The target is the cell envelope biogenesis protein OmpA from Pseudomonadota, or possibly one domain of it. The binder is a nanobody of 119 residues.

Target sequence: MTNTGFTTCIPLARNGAAILLAAGMLLAPAAQADWYFGAKTGPMMIDVGGFDDPTNVGVLVGHEWGVVAGDIGVEAELTRTLDDGEFAGQDVKVDTQGLYAAFRTAGPVYLIGKAGVVRNEVEVGSSSGSDTGTALGAGVGFSIGIAQFELEYTRIDDDIDFLSLGLRF

Starting nanobody: QVQLVESGGGLVQAGGSLRLSCAASGSISNIVAMGWYRQAPGKQRELVATIFNDDTTSYADSVKGRFTISRDNAKNTVYLQMNSLKPEDTAVYYCRHLAFDDKSLKFYWGQGTQVTVSS

The two are predicted to dock like this:
Amino acid sequence: MTNTGFTTCIPLARNGAAILLAAGMLLAPAAQADWYFGAKTGPMMIDVGGFDDPTNVGVLVGHEWGVVAGDIGVEAELTRTLDDGEFAGQDVKVDTQGLYAAFRTAGPVYLIGKAGVVRNEVEVGSSSGSDTGTALGAGVGFSIGIAQFELEYTRIDDDIDFLSLGLRF
Amino acid sequence: QVQLVESGGGLVQAGGSLRLSCAASGSISNIVAMGWYRQAPGKQRELVATIFNDDTTSYADSVKGRFTISRDNAKNTVYLQMNSLKPEDTAVYYCRHLAFDDKSLKFYWGQGTQVTVSS
């Protein structure tokens, strides 16, 4: 049974809405600005043989401005490995922190373009390395009510491709 | 630009042995793993054996107990001792190194060496 008590009339998926409301309350003087946040998940595909790709989850927050052809904005994203990948019997993890310029076209179905910088940390067994590089992303999205569903493909630092499915509010 | 060079391939009768060597033409910093892949005609490339910088090893099931991977850190060389060879081991064998070179994950490949096992 849900355990949030009788003080809420909001459905069981309310955790995302509560986070949105809390963030909106903290940013109320800037509520005229188009803030958004969301979550995404998908494989971090390492583009060489012998890897089983890790699966990442992430959160994002952004601010966007309307223009004639759509919305332009800035977006911060953090991801970390939820389900480890594998290379030759050793665990593989990929963690990222990114900052993007984002463009989304107008309409209930829209295209997404992103370019930015991403710090990635890759672990293979007991060894790890980190690097900061460029990332380019593209995708499609569609809106249902307050939610926006997004399918994106992001190339990170020429070595990692992130295919993600996400929600943004 | 670092290149890997394989040697030690050739023709051998079933039940025989070969030792493959792989050396780098230059320095590779922060090597994570060294390994061997093989590709038989008409088949996909498969991982055969890997040795990590902590000397942990991993082998494909088809070669366990017959193949041994080892390395010589003084020469940046990796070896594959192949014993009890079977005709299905016939393939081009490729050396590969995995490293965090310039802090990025990089793979270095060799050109391959042919191993042919006659029945």
């Amino acid at each position: 049974m849900t355990n949030t008590g009788f003080t809420t009339c909001i459905p069981l998926a309310r955790n995302g809405a509560a986070i949105l409301l809390a963030a909106g309350m903290l940013l109320a003087p800037a509520a005229q600005a188009d803030w958004y946040f969301g979550a995404k998940t998908g494989p971090m595909m390492i583009d060489v043989g012998g890897f089983d790709d890790p699966t990442n989850v992430g959160v994002l927050v952004g601010h966007e401005w309307g223009v004639v052809a759509g919305d332009i904005g800035v977006e911060a994203e953090l991801t970390r490995t939820l389900d480890d990948g594998e290379f030759a019997g050793q665990d593989v993890k990929v963690d990222t922190q990114g900052l993007y310029a984002a463009f989304r076209t107008a309409g209930p179905v829209y295209l997404i373009g992103k370019a930015g910088v991403v710090r990635n940390e890759v672990e293979v067994g007991s060894s790890s390395g980190s690097d900061t590089g460029t990332a380019l992303g593209a995708g499609v999205g569609f809106s249902i009510g307050i939610a926006q569903f997004e399918l994106e493909y992001t190339r990170i630092d020429d070595d990692i491709d992130f295919l993600s499915l996400g929600l943004r509010f | 630009q670092v290149q890997l060079v394989e040697s030690g391939g050739g023709l051998v009768q079933a039940g025989g042995s070969l030792r493959l060597s792989c050396a780098a033409s230059g320095s590779i910093s922060n090597i994570v793993a060294m390994g061997w892949y093989r590709q038989a005609p008409g088949k996909q490339r498969e991982l055969v054996a890997t040795i990590f910088n902590d000397d942990t090893t991993s082998y494909a099931d088809s070669v366990k107990g017959r193949f041994t991977i080892s390395r010589d850190n003084a020469k940046n060389t990796v070896y594959l001792q192949m014993n009890s060879l079977k005709p299905e081991d016939t393939a081009v064998y490729y050396c590969r190194h995995l490293a965090f070179d310039d802090k990025s994950l990089k793979f270095y490949w060799g050109q391959g060496t042919q191993v042919t096992v006659s029945s």

Residues are numbered sequentially along each chain, without an antibody scheme. The site on the target combines a hydrophobic patch (V48, F51, F87, A88, V122, V124), a stretch of serines and glycine (S126 to S130) and an acidic cluster (D131, D157, D158, D159).

Each variant is built on the best design so far, called the template. All structures and effects described here are computed predictions, and real binding may differ.

## Variant 1: F52W

Relative to the template, F52W is predicted to disfavor complex formation. In CDR2, F52 rests against target F87, A88 and Q90. The tryptophan variant cannot be placed reliably, perhaps because its larger ring does not fit.

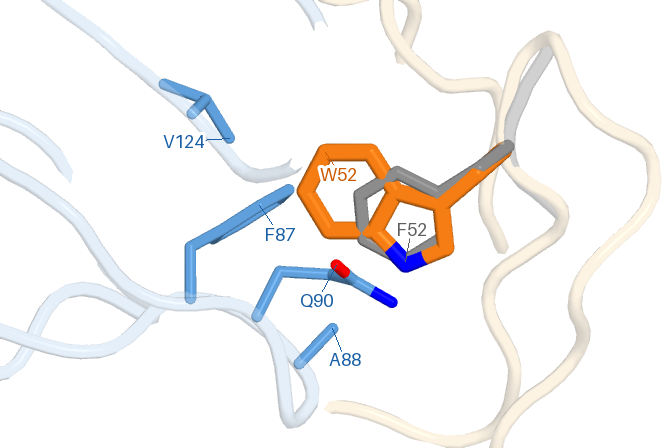
F52W is overlaid on the template's pose near target F87, A88 and Q90, with the old side chain gray, the new one orange and target residues blue. Only one of the repeated predictions is pictured each time, with dashes for its possible hydrogen bonds; the text counts only contacts that most of the models share.

## Variant 2: D102N/S104H/F107I

If we introduce D102N/S104H/F107I in CDR3, we can expect steady binding, so the template stays. H104 keeps the serine's hydrogen bond to target D131 and adds one to D159, while I107 retains target V48 but loses F51 and F87. Binder position 102 makes no lasting contact either way. The gain and loss may cancel.

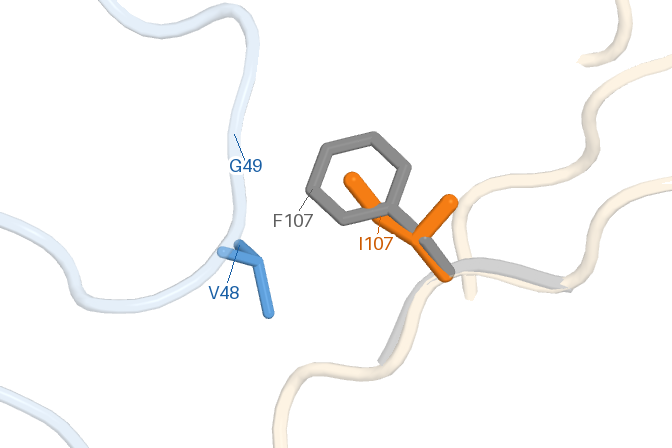
F107I is shown near target V48 and G49, with the old binder overlaid on the new pose.

## Variant 3: F52R

Swap in F52R and the nanobody ends up a weaker binder in the prediction, with no dependable placement. A flexible, charged arginine is probably a poor substitute for a ring lying against target F87 and A88.

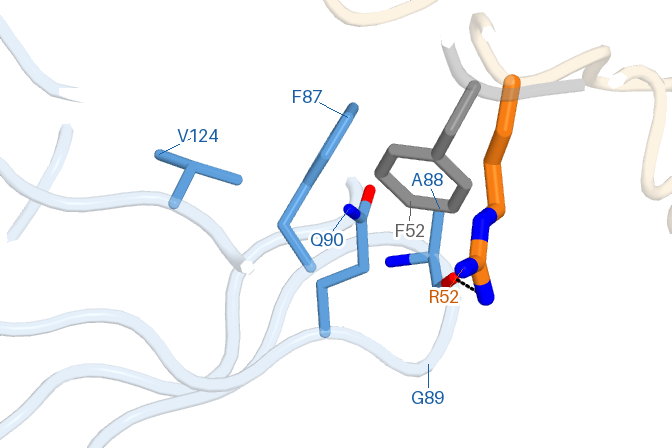
F52R is shown with target F87, A88 and Q90.

## Variant 4: N30R/S58Y/S104T

The N30R/S58Y/S104T variant is predicted to bind better and becomes the template. In CDR1, R30 hydrogen-bonds to the backbone of target S128, whereas N30 has no stable partner. In CDR2, Y58 still touches target A88 but gives up the serine's hydrogen bond there, and T104 loses the bond to target D131. The arginine's reach or the tyrosine's broad surface may outweigh these losses, but neither is tested alone.

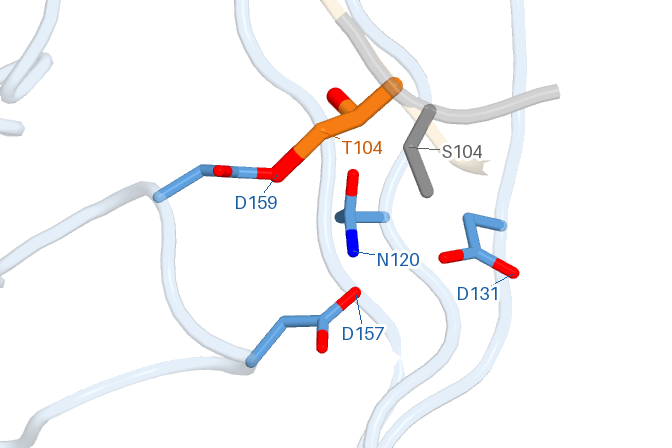
S104T is shown near target D131, D157 and D159.

## Variant 5: F100E/K103H/T104V

In terms of predicted binding, the F100E/K103H/T104V variant is severely impaired. In the template's CDR3, F100 covers target V122 and S127 to G129, K103 grazes S130 and D131, and T104 has no steady partner. The variant finds no reliable position. Putting a charge in place of the ring is a plausible cause, although the other mutations may contribute.

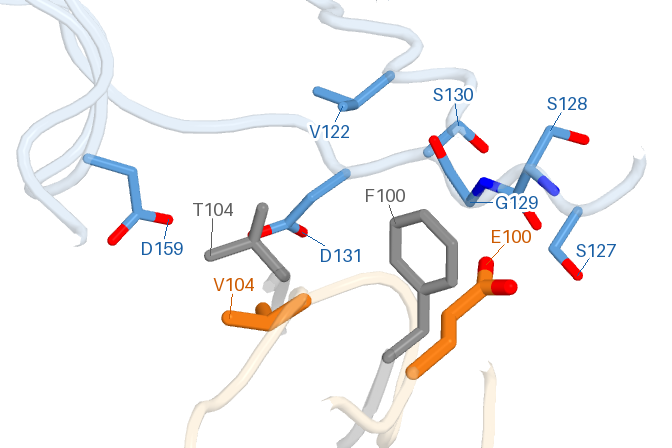
F100E and T104V are overlaid on the template's pose near target V122, S127 to D131 and D159.

## Variant 6: V32Q/A33R/L105I

It seems from the prediction that V32Q/A33R/L105I binds far less strongly than the template. Beforehand, V32 in CDR1 sits against target V124 and S127, its neighbor A33 brushes target F87, and L105 in CDR3 just reaches target V122. The new complex is too uncertain to interpret, though longer polar side chains may crowd this largely hydrophobic surface.

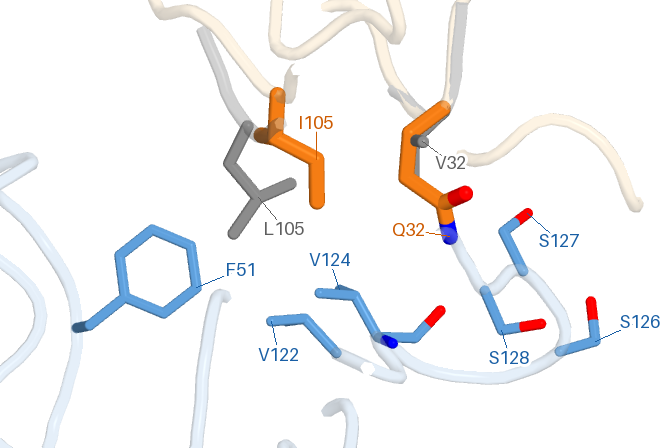
L105I and V32Q are overlaid on the template's pose near target F51, V122, V124 and S127.

## Variant 7: T50W/T56L/F107N

Compared with the template, T50W/T56L/F107N is expected to disfavor the complex. In CDR2, W50 adds target F87 to the existing A88 contact, and position 56 still only skims target Q90. N107 trades the phenylalanine's packing against target V48 and F51 for glancing contact with V48 and D159. That loss might matter, but variant 2 tolerates removing the ring, so the bulky W50 is also a suspect.

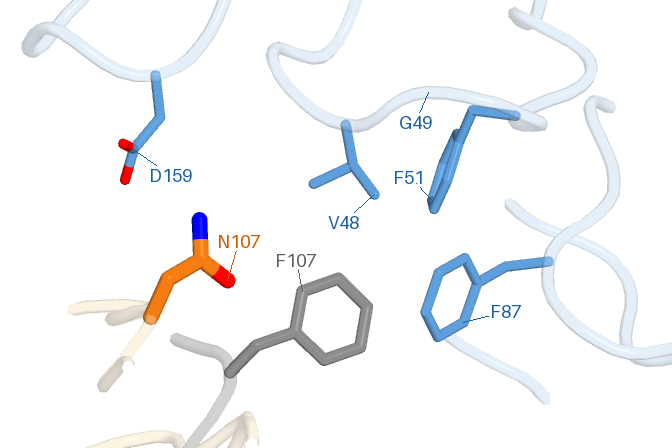
F107N is shown with target V48, F51, F87 and D159.

## Variant 8: T104K

If we introduce T104K, we see tighter predicted binding, and the mutation is kept. Where threonine has no lasting contact, lysine forms salt bridges with target D157 and D159 and a hydrogen bond to the D157 backbone. Nearby, binder L105 gains contact with target V48, and binder F107 with target G49. This single mutation suggests that a long, positive side chain suits the acidic cluster.

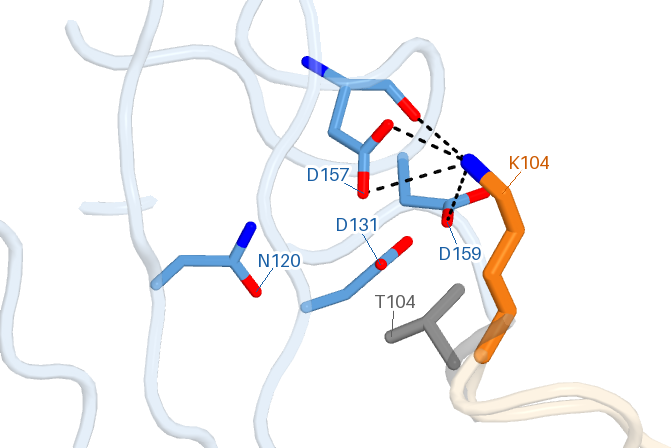
T104K is shown near target D131, D157 and D159.

## Variant 9: F100S

Swap in F100S and the modelled binding ends up far weaker, with no trustworthy placement. Serine is probably too small to replace the ring across target V122 and S127 to G129, where small side chains leave room for a flat partner.

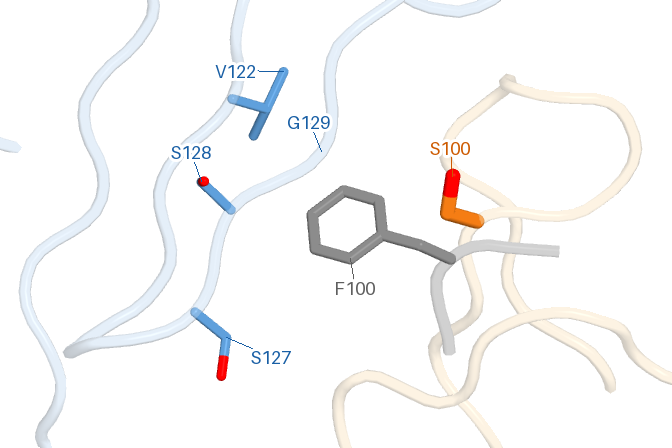
F100S is shown with target V122, S127, S128 and G129.

## Variant 10: T50Y/Y58G/L105F

The T50Y/Y58G/L105F variant probably binds much worse, according to the prediction. The template holds target A88 with T50 and Y58, and target V48 and F51 with L105. The variant's contacts cannot be read reliably. It adds bulk at two positions and removes a side chain at the third, so crowding and lost packing are both possible.

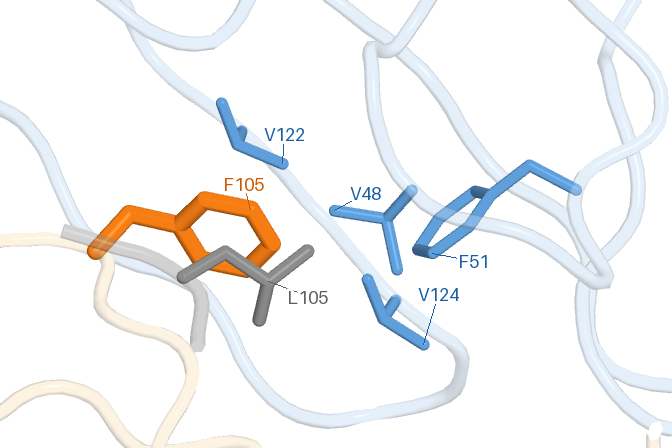
L105F is shown with target V48, F51, V122 and V124.

## Variant 11: L105F

Binding-wise, L105F alone is predicted to be greatly impaired, and the complex is again poorly defined. Phenylalanine is hydrophobic like leucine, so the difficulty beside target V48 and F51 is probably size or shape. This mutation could be enough to explain variant 10, though that does not clear the other two.

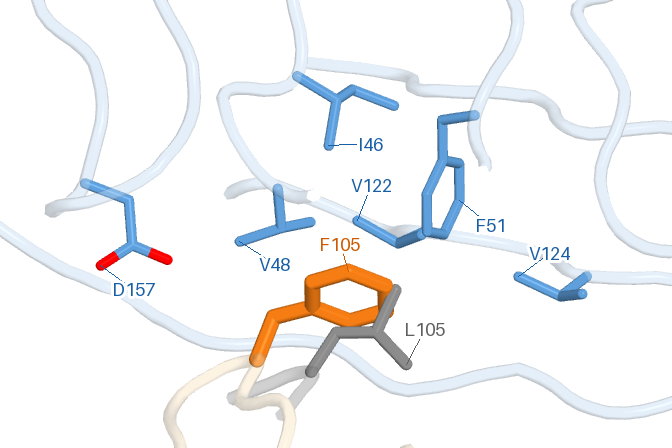
L105F is shown among target I46, V48, F51, V122 and V124.

## Variant 12: L105P

It seems that L105P binds less strongly than the template in the model. Proline leaves target V48 and F51 for V122. The surroundings also shift: target V124 meets binder L98 and F100 instead of V32, and binder K103 forms a backbone hydrogen bond with target S130. Proline may reshape CDR3 in a way these new contacts cannot repay.

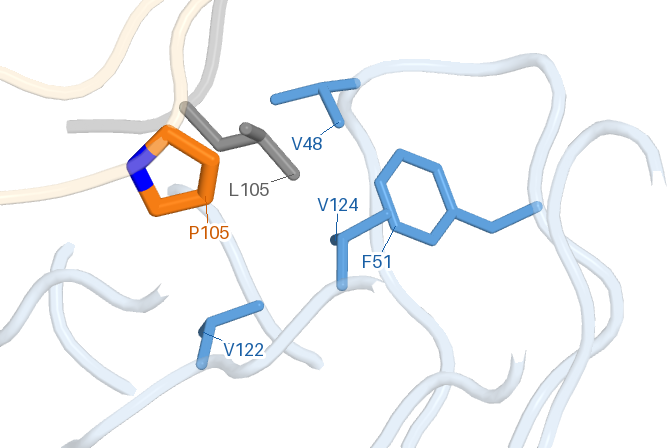
L105P is shown with target V48, F51, V122 and V124.

## Variant 13: F52L/F100H/L105I

Relative to the template, F52L/F100H/L105I is computed to disfavor complex formation strongly. The mutations replace the binder residues lying against target F87, S127 to G129, and V48 and F51, respectively, and no clear binding mode emerges. Even fairly conservative changes may disturb the fit, but their effects cannot be separated here.

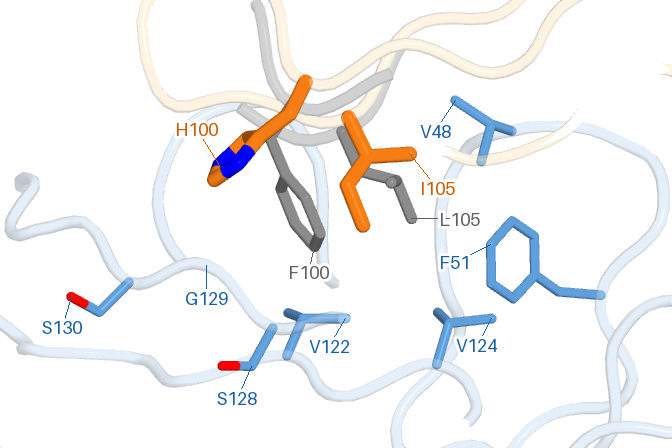
F100H and L105I are shown near target V48, F51, V122 and S128 to S130.

## Variant 14: T56V/K103N/F107D

If we introduce T56V/K103N/F107D, we can expect much tighter binding, and this becomes the template. Positions 56 and 103 keep their contacts, a faint one with target Q90 and a fuller one with D131. D107 retains target V48 but loses G49, F51 and F87. Elsewhere, binder D54 gains a hydrogen bond to target S126, and binder L98 reaches target V48. The nanobody may settle differently, but the contacts do not readily explain so large a gain.

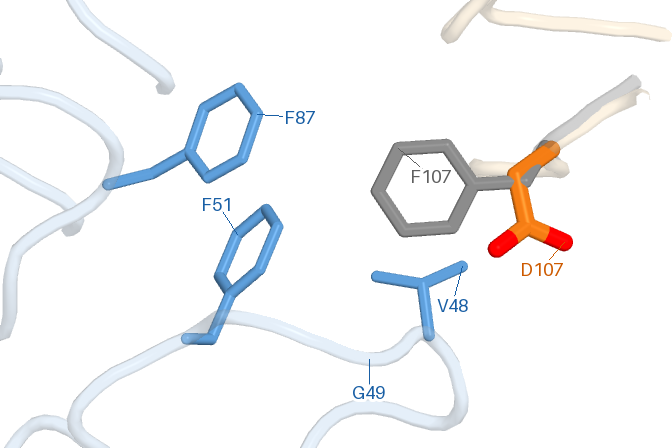
F107D is shown with target V48, G49, F51 and F87.

## Variant 15: R96Q/L98I/A99L

Swap in R96Q/L98I/A99L in CDR3 and the predicted result is a stronger binder, which is carried forward. Q96 preserves the arginine's hydrogen bond to the backbone of target G49, I98 keeps target V48 and F87 but loses F51, and position 99 still has no steady partner. Binder Y37 and D107 now also bond to the G49 backbone, while binder T50 gains target F87 and binder F100 loses target V122. The richer network around G49 may explain the benefit, though no single mutation can claim it.

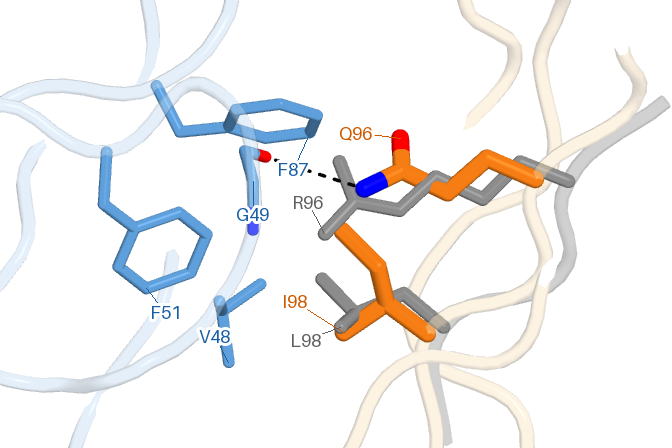
L98I and R96Q are shown with target V48, G49, F51 and F87.

## Variant 16: F52H/I98M/F100L

The F52H/I98M/F100L variant is expected to bind far worse. H52 loses target A88, and L100 keeps S128 but loses S127 and G129. Hydrogen bonds from binder R30, Y37 and D54 also disappear. Binder M98, Y58 and N103 gain contacts with target F51, G89 and S130, respectively, but apparently cannot make up for replacing both phenylalanines.

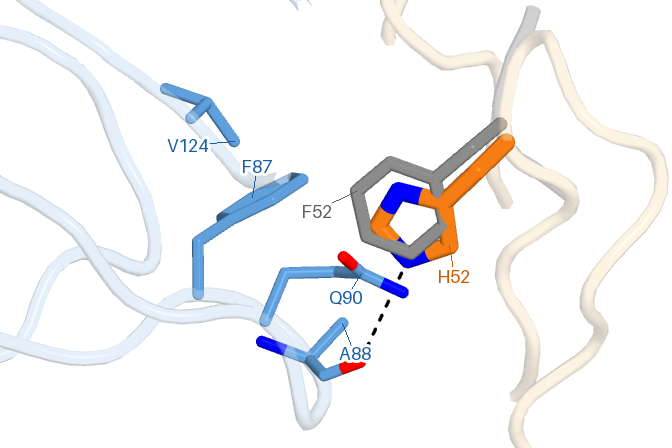
F52H is shown with target F87, A88 and Q90.

## Variant 17: F52S

As for binding, the F52S variant is modelled as heavily impaired. Serine keeps target Q90 but loses F87 and A88. Binder L47 also lets go of A88, V32 of S127 and Y37 of G49, while binder A33, F100 and L105 pick up target F87, V122 and V124, respectively. The ring therefore seems to help position the wider interface.

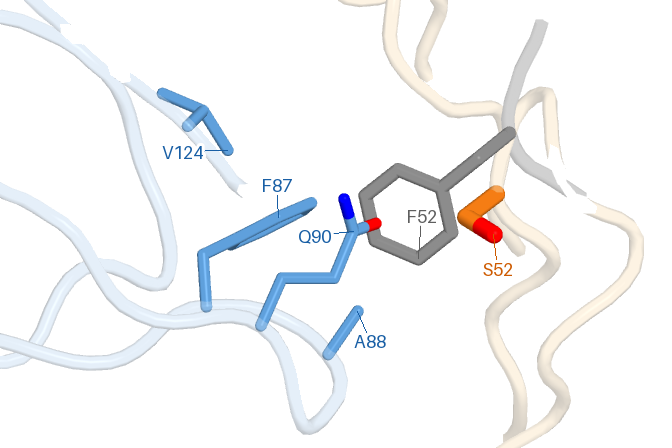
F52S is shown with target F87, A88, Q90 and V124.

## Variant 18: N103R/L105Q/D107L

The prediction suggests that N103R/L105Q/D107L binds far less strongly than the template. The original residues touch target D131, V48 and F51, and D107 hydrogen-bonds to target G49. The variant cannot be positioned with confidence. Glutamine brings a polar group to a hydrophobic patch and leucine's side chain cannot hydrogen-bond, so either could contribute.

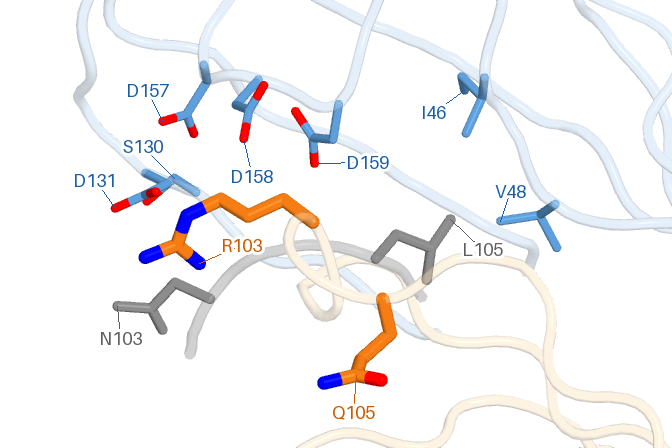
L105Q and N103R are overlaid on the template's pose near target V48, S130, D131 and D157 to D159.

## What the predictions favor

The best design is variant 15, which carries N30R/T56V/S58Y/R96Q/L98I/A99L/K103N/S104K/F107D. Its interface is modelled with confidence, and it is predicted to bind far better than the starting nanobody.

Final sequence: QVQLVESGGGLVQAGGSLRLSCAASGSISRIVAMGWYRQAPGKQRELVATIFNDDVTYYADSVKGRFTISRDNAKNTVYLQMNSLKPEDTAVYYCQHILFDDNKLKDYWGQGTQVTVSS

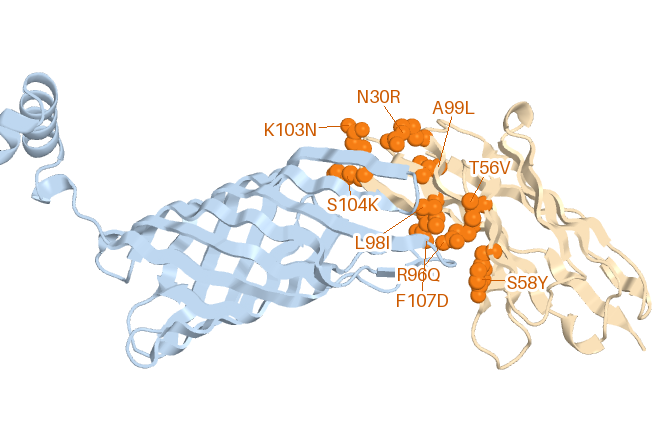
The final complex shows the target in pale blue and the binder in pale orange, with side chains that differ from the start as orange spheres.

The predictions favor three hydrophobic anchors on the binder: F52 against target F87, A88 and Q90, F100 across target S127 to G129, and L105 against target V48 and F51. Every replacement tried at these positions, alone or in combination, lowers predicted binding. Shape appears to matter as well as hydrophobicity, since even F52W and L105F fare worse.

Around these anchors, the clearest predicted gain comes from a lysine at binder position 104, facing target D157 and D159. The favored design also offers hydrogen bonds to the target backbone, from R30 to S128 and from Y37, Q96 and D107 to G49, although the mutations involved are only tested in groups. Binder position 107 does not need an aromatic ring. For this target, the predictions favor adjusting these surrounding polar contacts while avoiding anchors that are larger, smaller or more polar, or a proline at position 105.